# Antibody Fv design against a PadR-family regulator

The target is the bacterial transcription regulator PadR N-terminal domain-containing protein.

Target sequence: MANSMEFDGVLDKMRQELRRGAIVLAVLGQLREEHYGYSLRKALEAQGLPMDEGTLYPLIRRLQTQGLLDSEWRVESNRKKRFYRLNELGRLILTALIDEWQQMNATIQRIVGD

Starting Fv, with each chain numbered sequentially: VH: QVQLQESGPGLVKPSETLSLTCTVSGFSIDNVGLHWVRQAPGKGLEWLGVIMKSGLSAYNTPFTSRLTISVDTSKNQFSLKLSSVTAADTAVYYCARPDGSPLAHWGQGTLVTVSS VL: EIVLTQSPDFQSVTPKEKVTITCRASQSVGDELHWYQQKPDQSPKLLIKHASTLQSGIPSRFSGSGSGTDFTLTINSLEAEDAATYYCQQSWDYPYTFGQGTKLEIK

In silico complex, binder last:
């Protein structure tokens, strides 16, 4: 399908760029509780952050490869599911990113609120 | 088997720096921090902070200006320094290590008394 | 900072009876709530992790329940060796915080 350079198409691209940084923070925050892939997506959607599997699952894999998650396989309802939770390194990183987000918010408000 | 041992002087004068060491054996997981917790006589438990072997750390808010937690990875030793101490800093000091999230492994604790 | 409030502060109970201790968090901590037992002149000992999972080596008379803000530690058929102070602790956010403690004595 061809891209559109209409006003709405440009706005949608800018929204995606704005959201890309925040998605990592939201996923880390949600993984303070244990989740498998579907339950994590459902929990984020309930918080107002809908996300397809093509975005979420590669992000989970990257966070695990970076050493931020613990995981284990379990059988639940006759299905094998991989459960994830932040490990201690992940929690410390999340705390630092929350501080960075708050500082960035204050800075942006100074720039655009003037 | 993880074992933790606190060591340091039992008596510190007011306004001086309290300095403690925690020696860890059986410690093998890079993503597991060393925590410091204290307990004033007859009082509850107070979390002080955590440090990873990488140096990444977090401190309890009242202590951010006075507390330094550090690691010497070559000796498997963790250190706590608390500056400008008062009688309110008299406590048993514990080092602890989690298994996952909960603090599953604790040292025996060492009493530090702040007195003239 | 997440404040944990335990109830009661103190309880004197008869052996073989059921004891219930509560912990209320000032905000949701999910299941990141753990229970410890501390006897005089000893280090804290982990009893229950993640609200309801019994730590290895802990007698089955201990159990935990709850999620979010309201948590309960239960001791079924209390034994004399259970006289101690009990603490809840959250690992949801830094700083980690403990409840003020519940001292349990045997009549």
């Amino acid at each position: 399908m061809a891209n559109s350079m209409e006003f709405d198409g440009v706005l949608d691209k800018m929204r995606q760029e704005l959201r890309r940084g925040a998605i990592v923070l939201a996923v880390l925050g949600q993984l303070r509780e244990e989740h498998y892939g579907y339950s994590l997506r459902k929990a984020l959607e309930a918080q107002g952050l809908p996300m397809d599997e093509g975005t979420l699952y590669p992000l989970i894999r990257r966070l695990q490869t970076q050493g931020l998650l613990d995981s284990e396989w379990r059988v639940e309802s006759n299905r094998k599911k991989r459960f994830y939770r932040l490990n201690e390194l992940g929690r410390l990183i999340l705390t630092a990113l929350i501080d960075e987000w708050q500082q960035m918010n204050a800075t942006i408000q100074r720039i655009v609120g003037d | 088997q993880v074992q933790l041992q606190e060591s340091g002087p039992g008596l510190v004068k007011p306004s001086e720096t309290l300095s403690l060491t925690c020696t860890v054996s059986g410690f093998s997981i890079d993503n597991v921090g060393l925590h410091w917790v204290r307990q004033a006589p007859g009082k509850g438990l107070e979390w002080l902070g955590v440090i990873m072997k990488s140096g990444l750390s977090a401190y309890n808010t009242p202590f951010t200006s006075r507390l330094t937690i550090s690691v010497d990875t070559s000796k498997n030793q963790f250190s706590l320094k608390l500056s400008s101490v008062t009688a309110a800093d008299t406590a048993v000091y514990y080092c602890a290590r989690p298994d996952g999230s909960p603090l599953a492994h604790w040292g025996q604790g060492t009493l530090v008394t702040v007195s003239s | 900072e997440i404040v944990l409030t335990q109830s009661p502060d103190f309880q004197s109970v008869t052996p073989k009876e059921k004891v219930t201790i509560t912990c209320r968090a000032s905000q949701s901590v999910g299941d990141e709530l753990h229970w410890y037992q501390q006897k005089p002149d000893q280090s804290p000992k982990l009893l229950i992790k993640h609200a309801s999972t019994l730590q290895s080596g802990i007698p089955s008379r201990f159990s935990g329940s709850g999620s979010g803000t309201d948590f309960t530690l239960t001791i079924n058929s209390l034994e004399a060796e259970d006289a101690a102070t009990y603490y809840c602790q959250q690992s949801w956010d830094y700083p980690y915080t403990f409840g003020q403690g519940t001292k349990l004595e045997i009549k």

All structures and binding outcomes here are computed predictions, not measurements.

## The contacts along the target's E88–T95 helix

The first design combines heavy-chain H35R and S57F. Its predicted affinity falls far below that of the starting Fv, which remains the working design. Heavy-chain H35 normally rests against target E88 and hydrogen-bonds to it, while heavy-chain S57 grazes target L92. The variant cannot be placed reliably on the target. Arginine could complement a glutamate, so added bulk is a likelier problem than charge, but either substitution could be responsible.

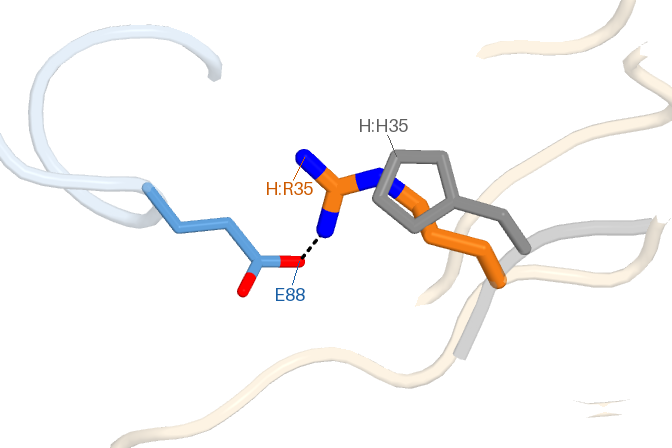
Heavy-chain H35R beside target E88, with the old side chain in gray, the new one in orange and the target in blue. Only one of the repeated predictions is pictured each time, with dashes for its possible hydrogen bonds; the discussion ignores those that don't recur across predictions.

Heavy-chain S57W with light-chain W92Q, set against the working design, is predicted to be a much weaker binder. Light-chain W92 lies against target R32 and E33 and hydrogen-bonds through its backbone to target R91. No dependable binding mode emerges for the variant. Removing an aromatic face at one site and inserting a large ring at the other could both contribute.

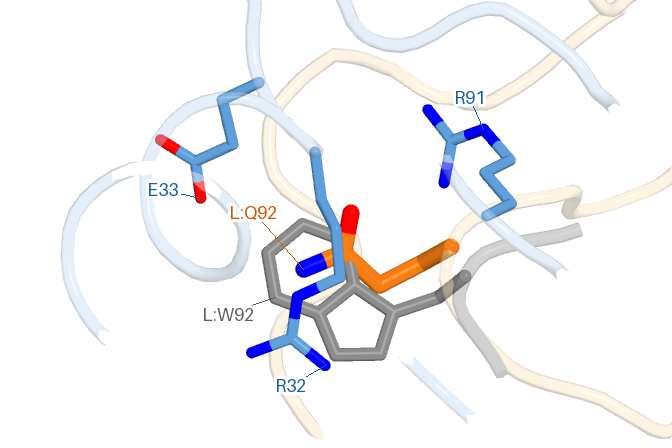
Light-chain W92Q with target R32, E33 and R91.

The complex carrying heavy-chain V50A and light-chain Y94N is modelled to bind far less tightly. The light-chain tyrosine spreads across target R91, L92 and T95, whereas the heavy-chain valine only brushes target E88 and L92. The new contacts are too uncertain to describe. Loss of the ring is the natural suspect, though this pair does not isolate it.

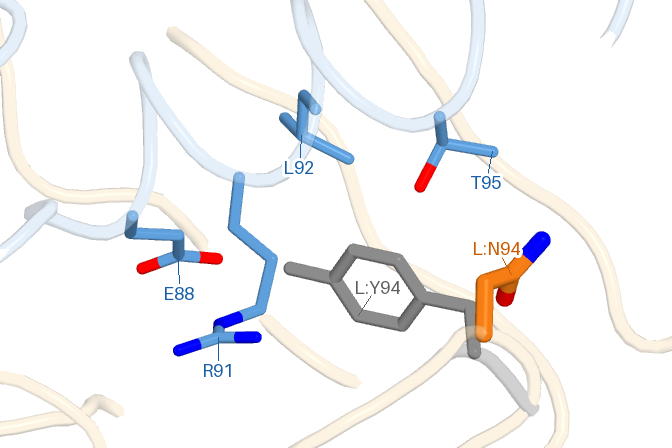
Light-chain Y94N with target E88, R91, L92 and T95.

In terms of predicted binding, heavy-chain I29L is neither a gain nor a loss. Neither isomer makes a lasting target contact from this CDR-H1 position, consistent with the lack of effect. The working design keeps isoleucine.

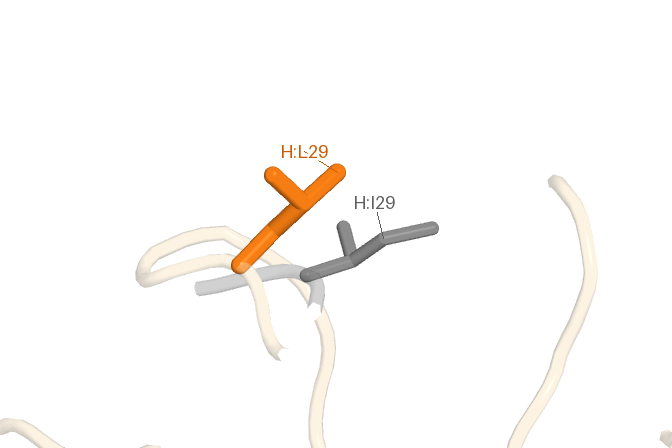
Heavy-chain I29L, with no target residue near enough to draw.

The light-chain Y94E substitution severely compromises predicted affinity. The tyrosine's fit against target R91, L92 and T95 gives way to a complex with no reliable arrangement. Glutamate might seem a good partner for the arginine, but this single change suggests that the site needs a broad, largely nonpolar surface. Repulsion from nearby target E88 may add to the cost.

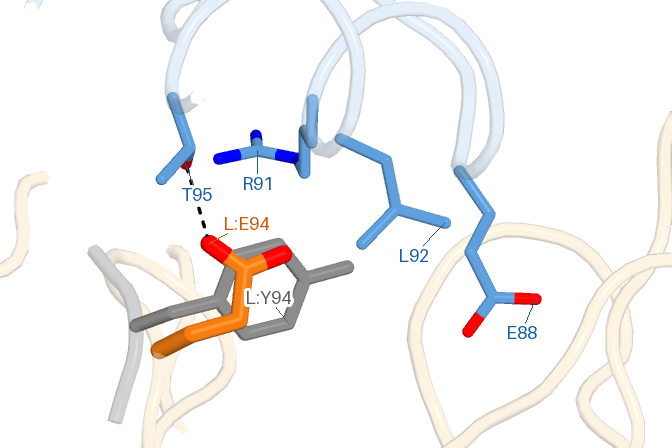
Light-chain Y94E with target E88, R91, L92 and T95.

With heavy-chain N31Q and P98S, the modelled complex seems about as tightly bound. Heavy-chain Q31 keeps the asparagine's faint contact with target L89 and also skims target G67. Heavy-chain S98 hydrogen-bonds to target E88, which the proline only grazes, but heavy-chain H35 stops packing against that glutamate. The gain and loss may cancel, and neither substitution is kept.

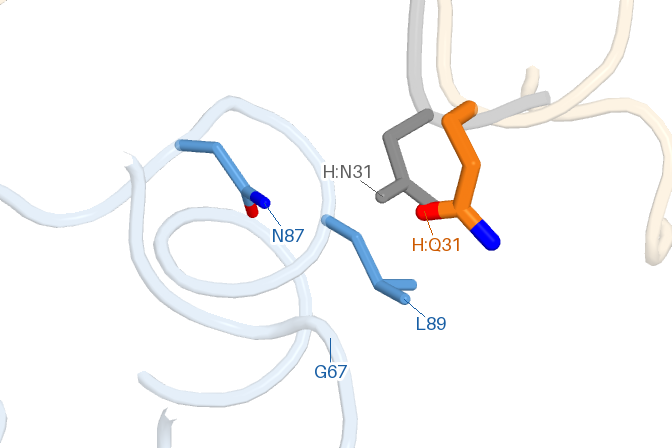
Heavy-chain N31Q with target G67, N87 and L89.

## CDR-H2 and the light-chain loops around target R91 and L92

The next design pairs heavy-chain S57G with light-chain S91L. Predicted affinity improves, and both enter the working design. Their own contacts persist: heavy-chain position 57 still brushes target L92, and the backbone at light-chain position 91 still hydrogen-bonds to target R91.

The differences lie around target E88. It gains packing from heavy-chain V50 and hydrogen bonds from light-chain Y94 and Y96, while losing the heavy-chain G33 backbone bond and heavy-chain H35 packing. The benefit may therefore be indirect, a reseating that offers the carboxylate tyrosine hydroxyls as donors. Neither substitution can take sole credit.

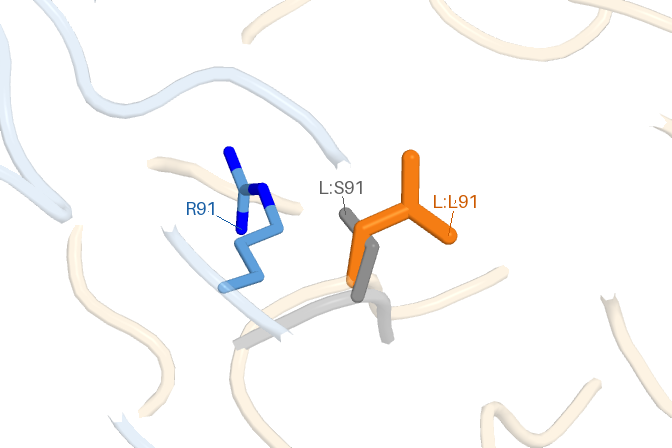
Light-chain S91L with target R91.

Set against this new working design, heavy-chain G57I is a far weaker predicted binder. Isoleucine makes only the marginal contact with target L92 that glycine does. Meanwhile, heavy-chain L56 no longer packs against that leucine, and target E88 loses its heavy-chain V50 packing and light-chain Y96 hydrogen bond. A branched side chain probably disfavors a CDR-H2 shape that glycine allows, and glycine stays.

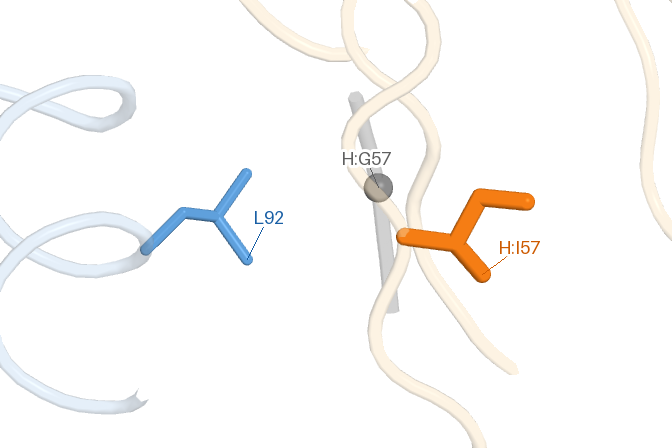
Heavy-chain G57I with target L92.

The complex with light-chain E32Q and L91A is computed to bind about as tightly as the working design. Light-chain position 32 trades salt bridges to target R85 and R91 for a hydrogen bond to the backbone of target R32. Light-chain A91 lacks the leucine's backbone bond to target R91 and scarcely reaches it.

That arginine instead bonds to the heavy-chain G100 backbone and light-chain Y96. Target E88 recovers its heavy-chain G33 bond but loses heavy-chain V50 packing and its bonds to the light-chain tyrosines. The polar network seems able to exchange partners at little net cost. The pair is not carried forward.

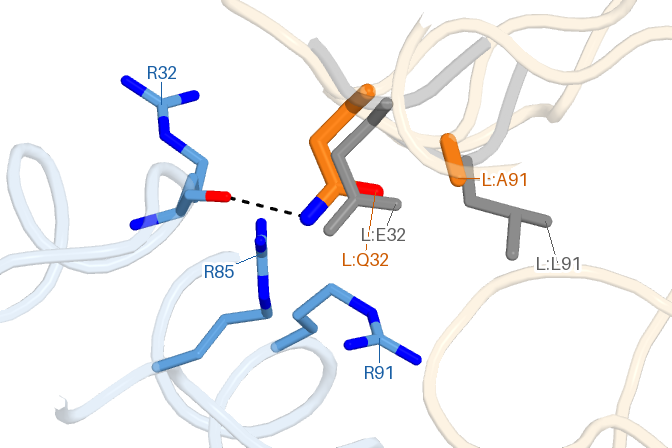
Light-chain E32Q and L91A with target R32, R85 and R91.

For predicted binding, light-chain W92Y is an improvement, and it joins the working design. Tryptophan covers target R32 and E33. Tyrosine keeps the R32 packing and restores this position's backbone hydrogen bond to target R91, seen in the starting Fv. The smaller ring may let the backbone settle while still presenting an aromatic face to target R32. The gain comes even though light-chain Y94 stops packing against target T95 and light-chain D31 approaches the like-charged target E34.

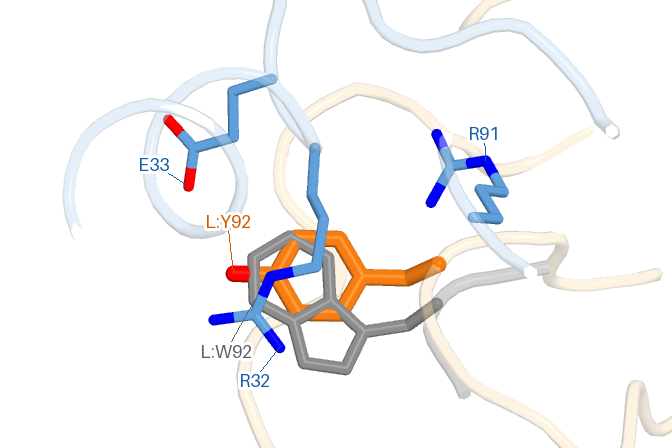
Light-chain W92Y with target R32, E33 and R91.

Together, heavy-chain S101P and light-chain L91S reduce predicted affinity and are dropped. The proline packs against target R91, where the serine it replaces has no stable contact, and light-chain position 91 keeps its backbone bond to that arginine. However, light-chain Y92 loses its equivalent bond. Target E88 also loses packing from heavy-chain V50 and M52, although its heavy-chain G33 bond returns. These losses appear to outweigh the new contacts.

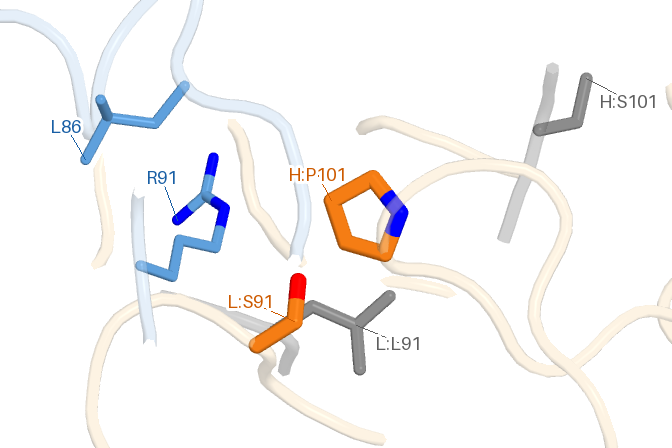
Light-chain L91S and heavy-chain S101P with target L86 and R91.

With heavy-chain M52V and S101P, the predicted complex seems roughly as tight, and the working design stands. Valine retains methionine's packing against target E88 and L92 but not L89, suggesting that the longer reach is dispensable. Light-chain E32 shifts its packing from target R91 to R85. Here the proline, like the serine, has no persistent contact. Its apparent tolerance hints that light-chain L91S contributes to the preceding loss, though neither is tested alone.

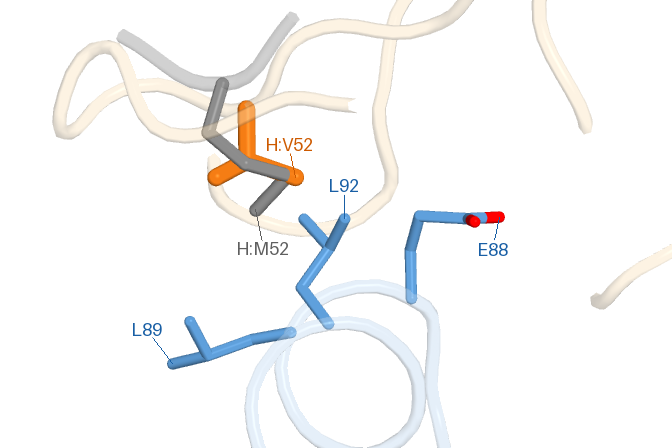
Heavy-chain M52V with target E88, L89 and L92.

## The charged contacts of the light chain

For heavy-chain N31Q with light-chain D31Q, predicted affinity is essentially retained. The heavy-chain glutamine gives up the asparagine's packing against target N87. The light-chain glutamine only skims target E33, shedding both the salt bridge to target R85 and the like-charge approach to target E34, effects that may offset each other. Light-chain E32 also loses its packing and salt bridge with target R91 and settles against target E33. Neither substitution is adopted.

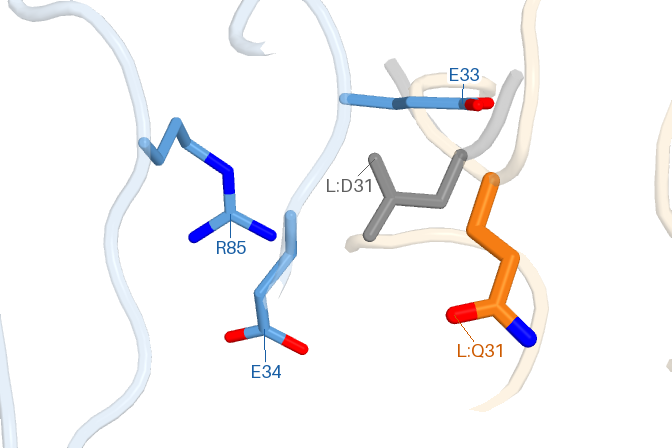
Light-chain D31Q with target E33, E34 and R85.

The light-chain Y96R variant is predicted to be a roughly equivalent binder. Arginine replaces tyrosine's hydrogen bond and packing at target E88 with a salt bridge, but also places positive charge near target R91. Because these opposite target charges sit a helical turn apart, attraction to one plausibly brings repulsion from the other. Tyrosine stays.

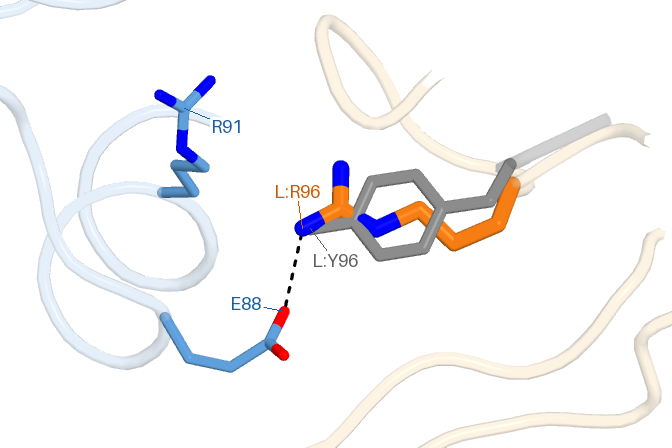
Light-chain Y96R with target E88 and R91.

## CDR-H2 and the rim of the interface

Heavy-chain G57I recurs, now on the working design containing light-chain Y92, and the complex is expected to bind far less tightly. Either residue only grazes target L92, but with isoleucine, target E88 loses heavy-chain V50 packing and both the packing and hydrogen bond of light-chain Y96. This again suggests an effect on loop shape, and glycine is retained.

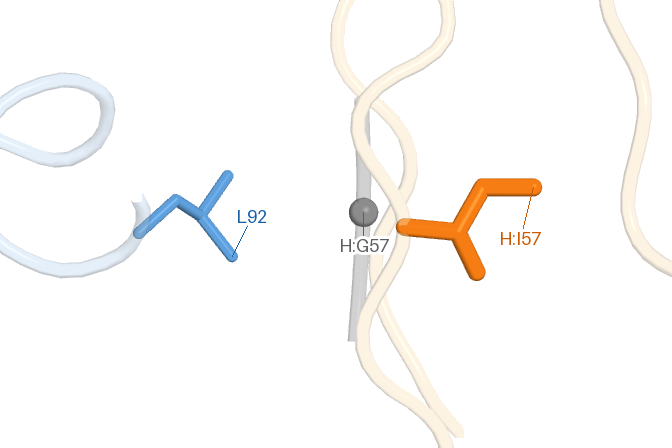
Heavy-chain G57I beside target L92.

In terms of computed binding, heavy-chain A58N with G100S is a step forward, and both are kept. The asparagine lightly touches target T95 as well as L92, which the alanine already brushes. Heavy-chain position 100 has no sustained target contact before or after, and light-chain E32 moves its packing from target R91 to R85. These small changes do not explain the gain or reveal which substitution supplies it.

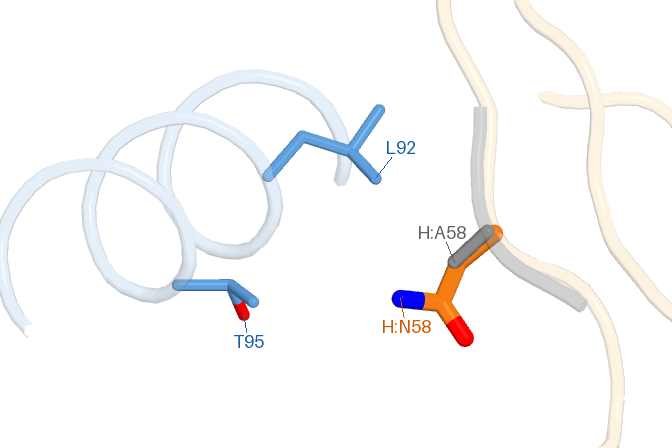
Heavy-chain A58N with target L92 and T95.

Combining heavy-chain V50H with light-chain D31Y sharply lowers predicted affinity, so neither is kept. In the working design, the valine packs against target E88, and the aspartate forms a salt bridge with target R85 while lying near target E34. The variant has no trustworthy bound structure. Crowding by either ring, or loss of the salt bridge, could contribute, although the neutral design containing light-chain D31Q argues against the bridge alone.

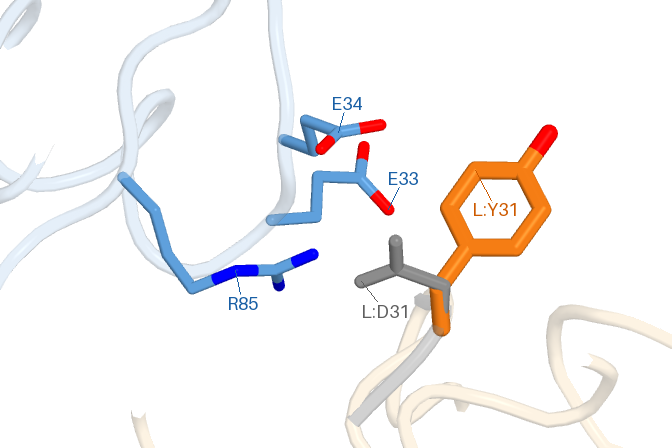
Light-chain D31Y, laid onto the earlier design's pose, with target E33, E34 and R85.

## The whole interface

The best design carries heavy-chain S57G, A58N and G100S with light-chain S91L and W92Y. It is predicted to bind far better than the starting Fv, and its interface is modelled with confidence.

Final Fv: VH: QVQLQESGPGLVKPSETLSLTCTVSGFSIDNVGLHWVRQAPGKGLEWLGVIMKSGLGNYNTPFTSRLTISVDTSKNQFSLKLSSVTAADTAVYYCARPDSSPLAHWGQGTLVTVSS VL: EIVLTQSPDFQSVTPKEKVTITCRASQSVGDELHWYQQKPDQSPKLLIKHASTLQSGIPSRFSGSGSGTDFTLTINSLEAEDAATYYCQQLYDYPYTFGQGTKLEIK

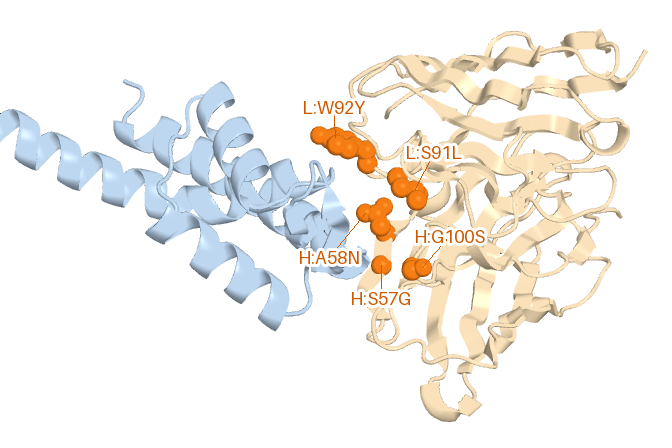
The final complex, with the target in pale blue, the binder in pale orange and side chains that differ from the start as orange spheres.

The predictions favor a binder centered on target E88, R91 and L92. Nonpolar heavy-chain V50, M52 and L56 cover this helix, with valine apparently tolerated at position 52. Light-chain Y94 and Y96 supply both ring surface and hydrogen bonds to target E88. Target R91 is held by the backbone of light-chain L91 and Y92, and tyrosine is preferred over tryptophan at the latter position, facing target R32. Glycine is favored at heavy-chain position 57, while heavy-chain N58 and S100 are supported only as a pair.

At the rim, light-chain D31 and E32 pair with target R85, beside the packing of light-chain H50. Light-chain E32 also pairs with target R91, and light-chain D93 with target R32. Designs that neutralize light-chain D31 or E32 hold their predicted affinity, and an added salt bridge to target E88 brings no gain.

The predictions argue most directly against isoleucine at heavy-chain position 57 and glutamate at light-chain position 94. On the weaker evidence of paired substitutions, they also discourage large residues at heavy-chain positions 35, 50 and 57, and polar amides in place of the rings at light-chain positions 92 and 94.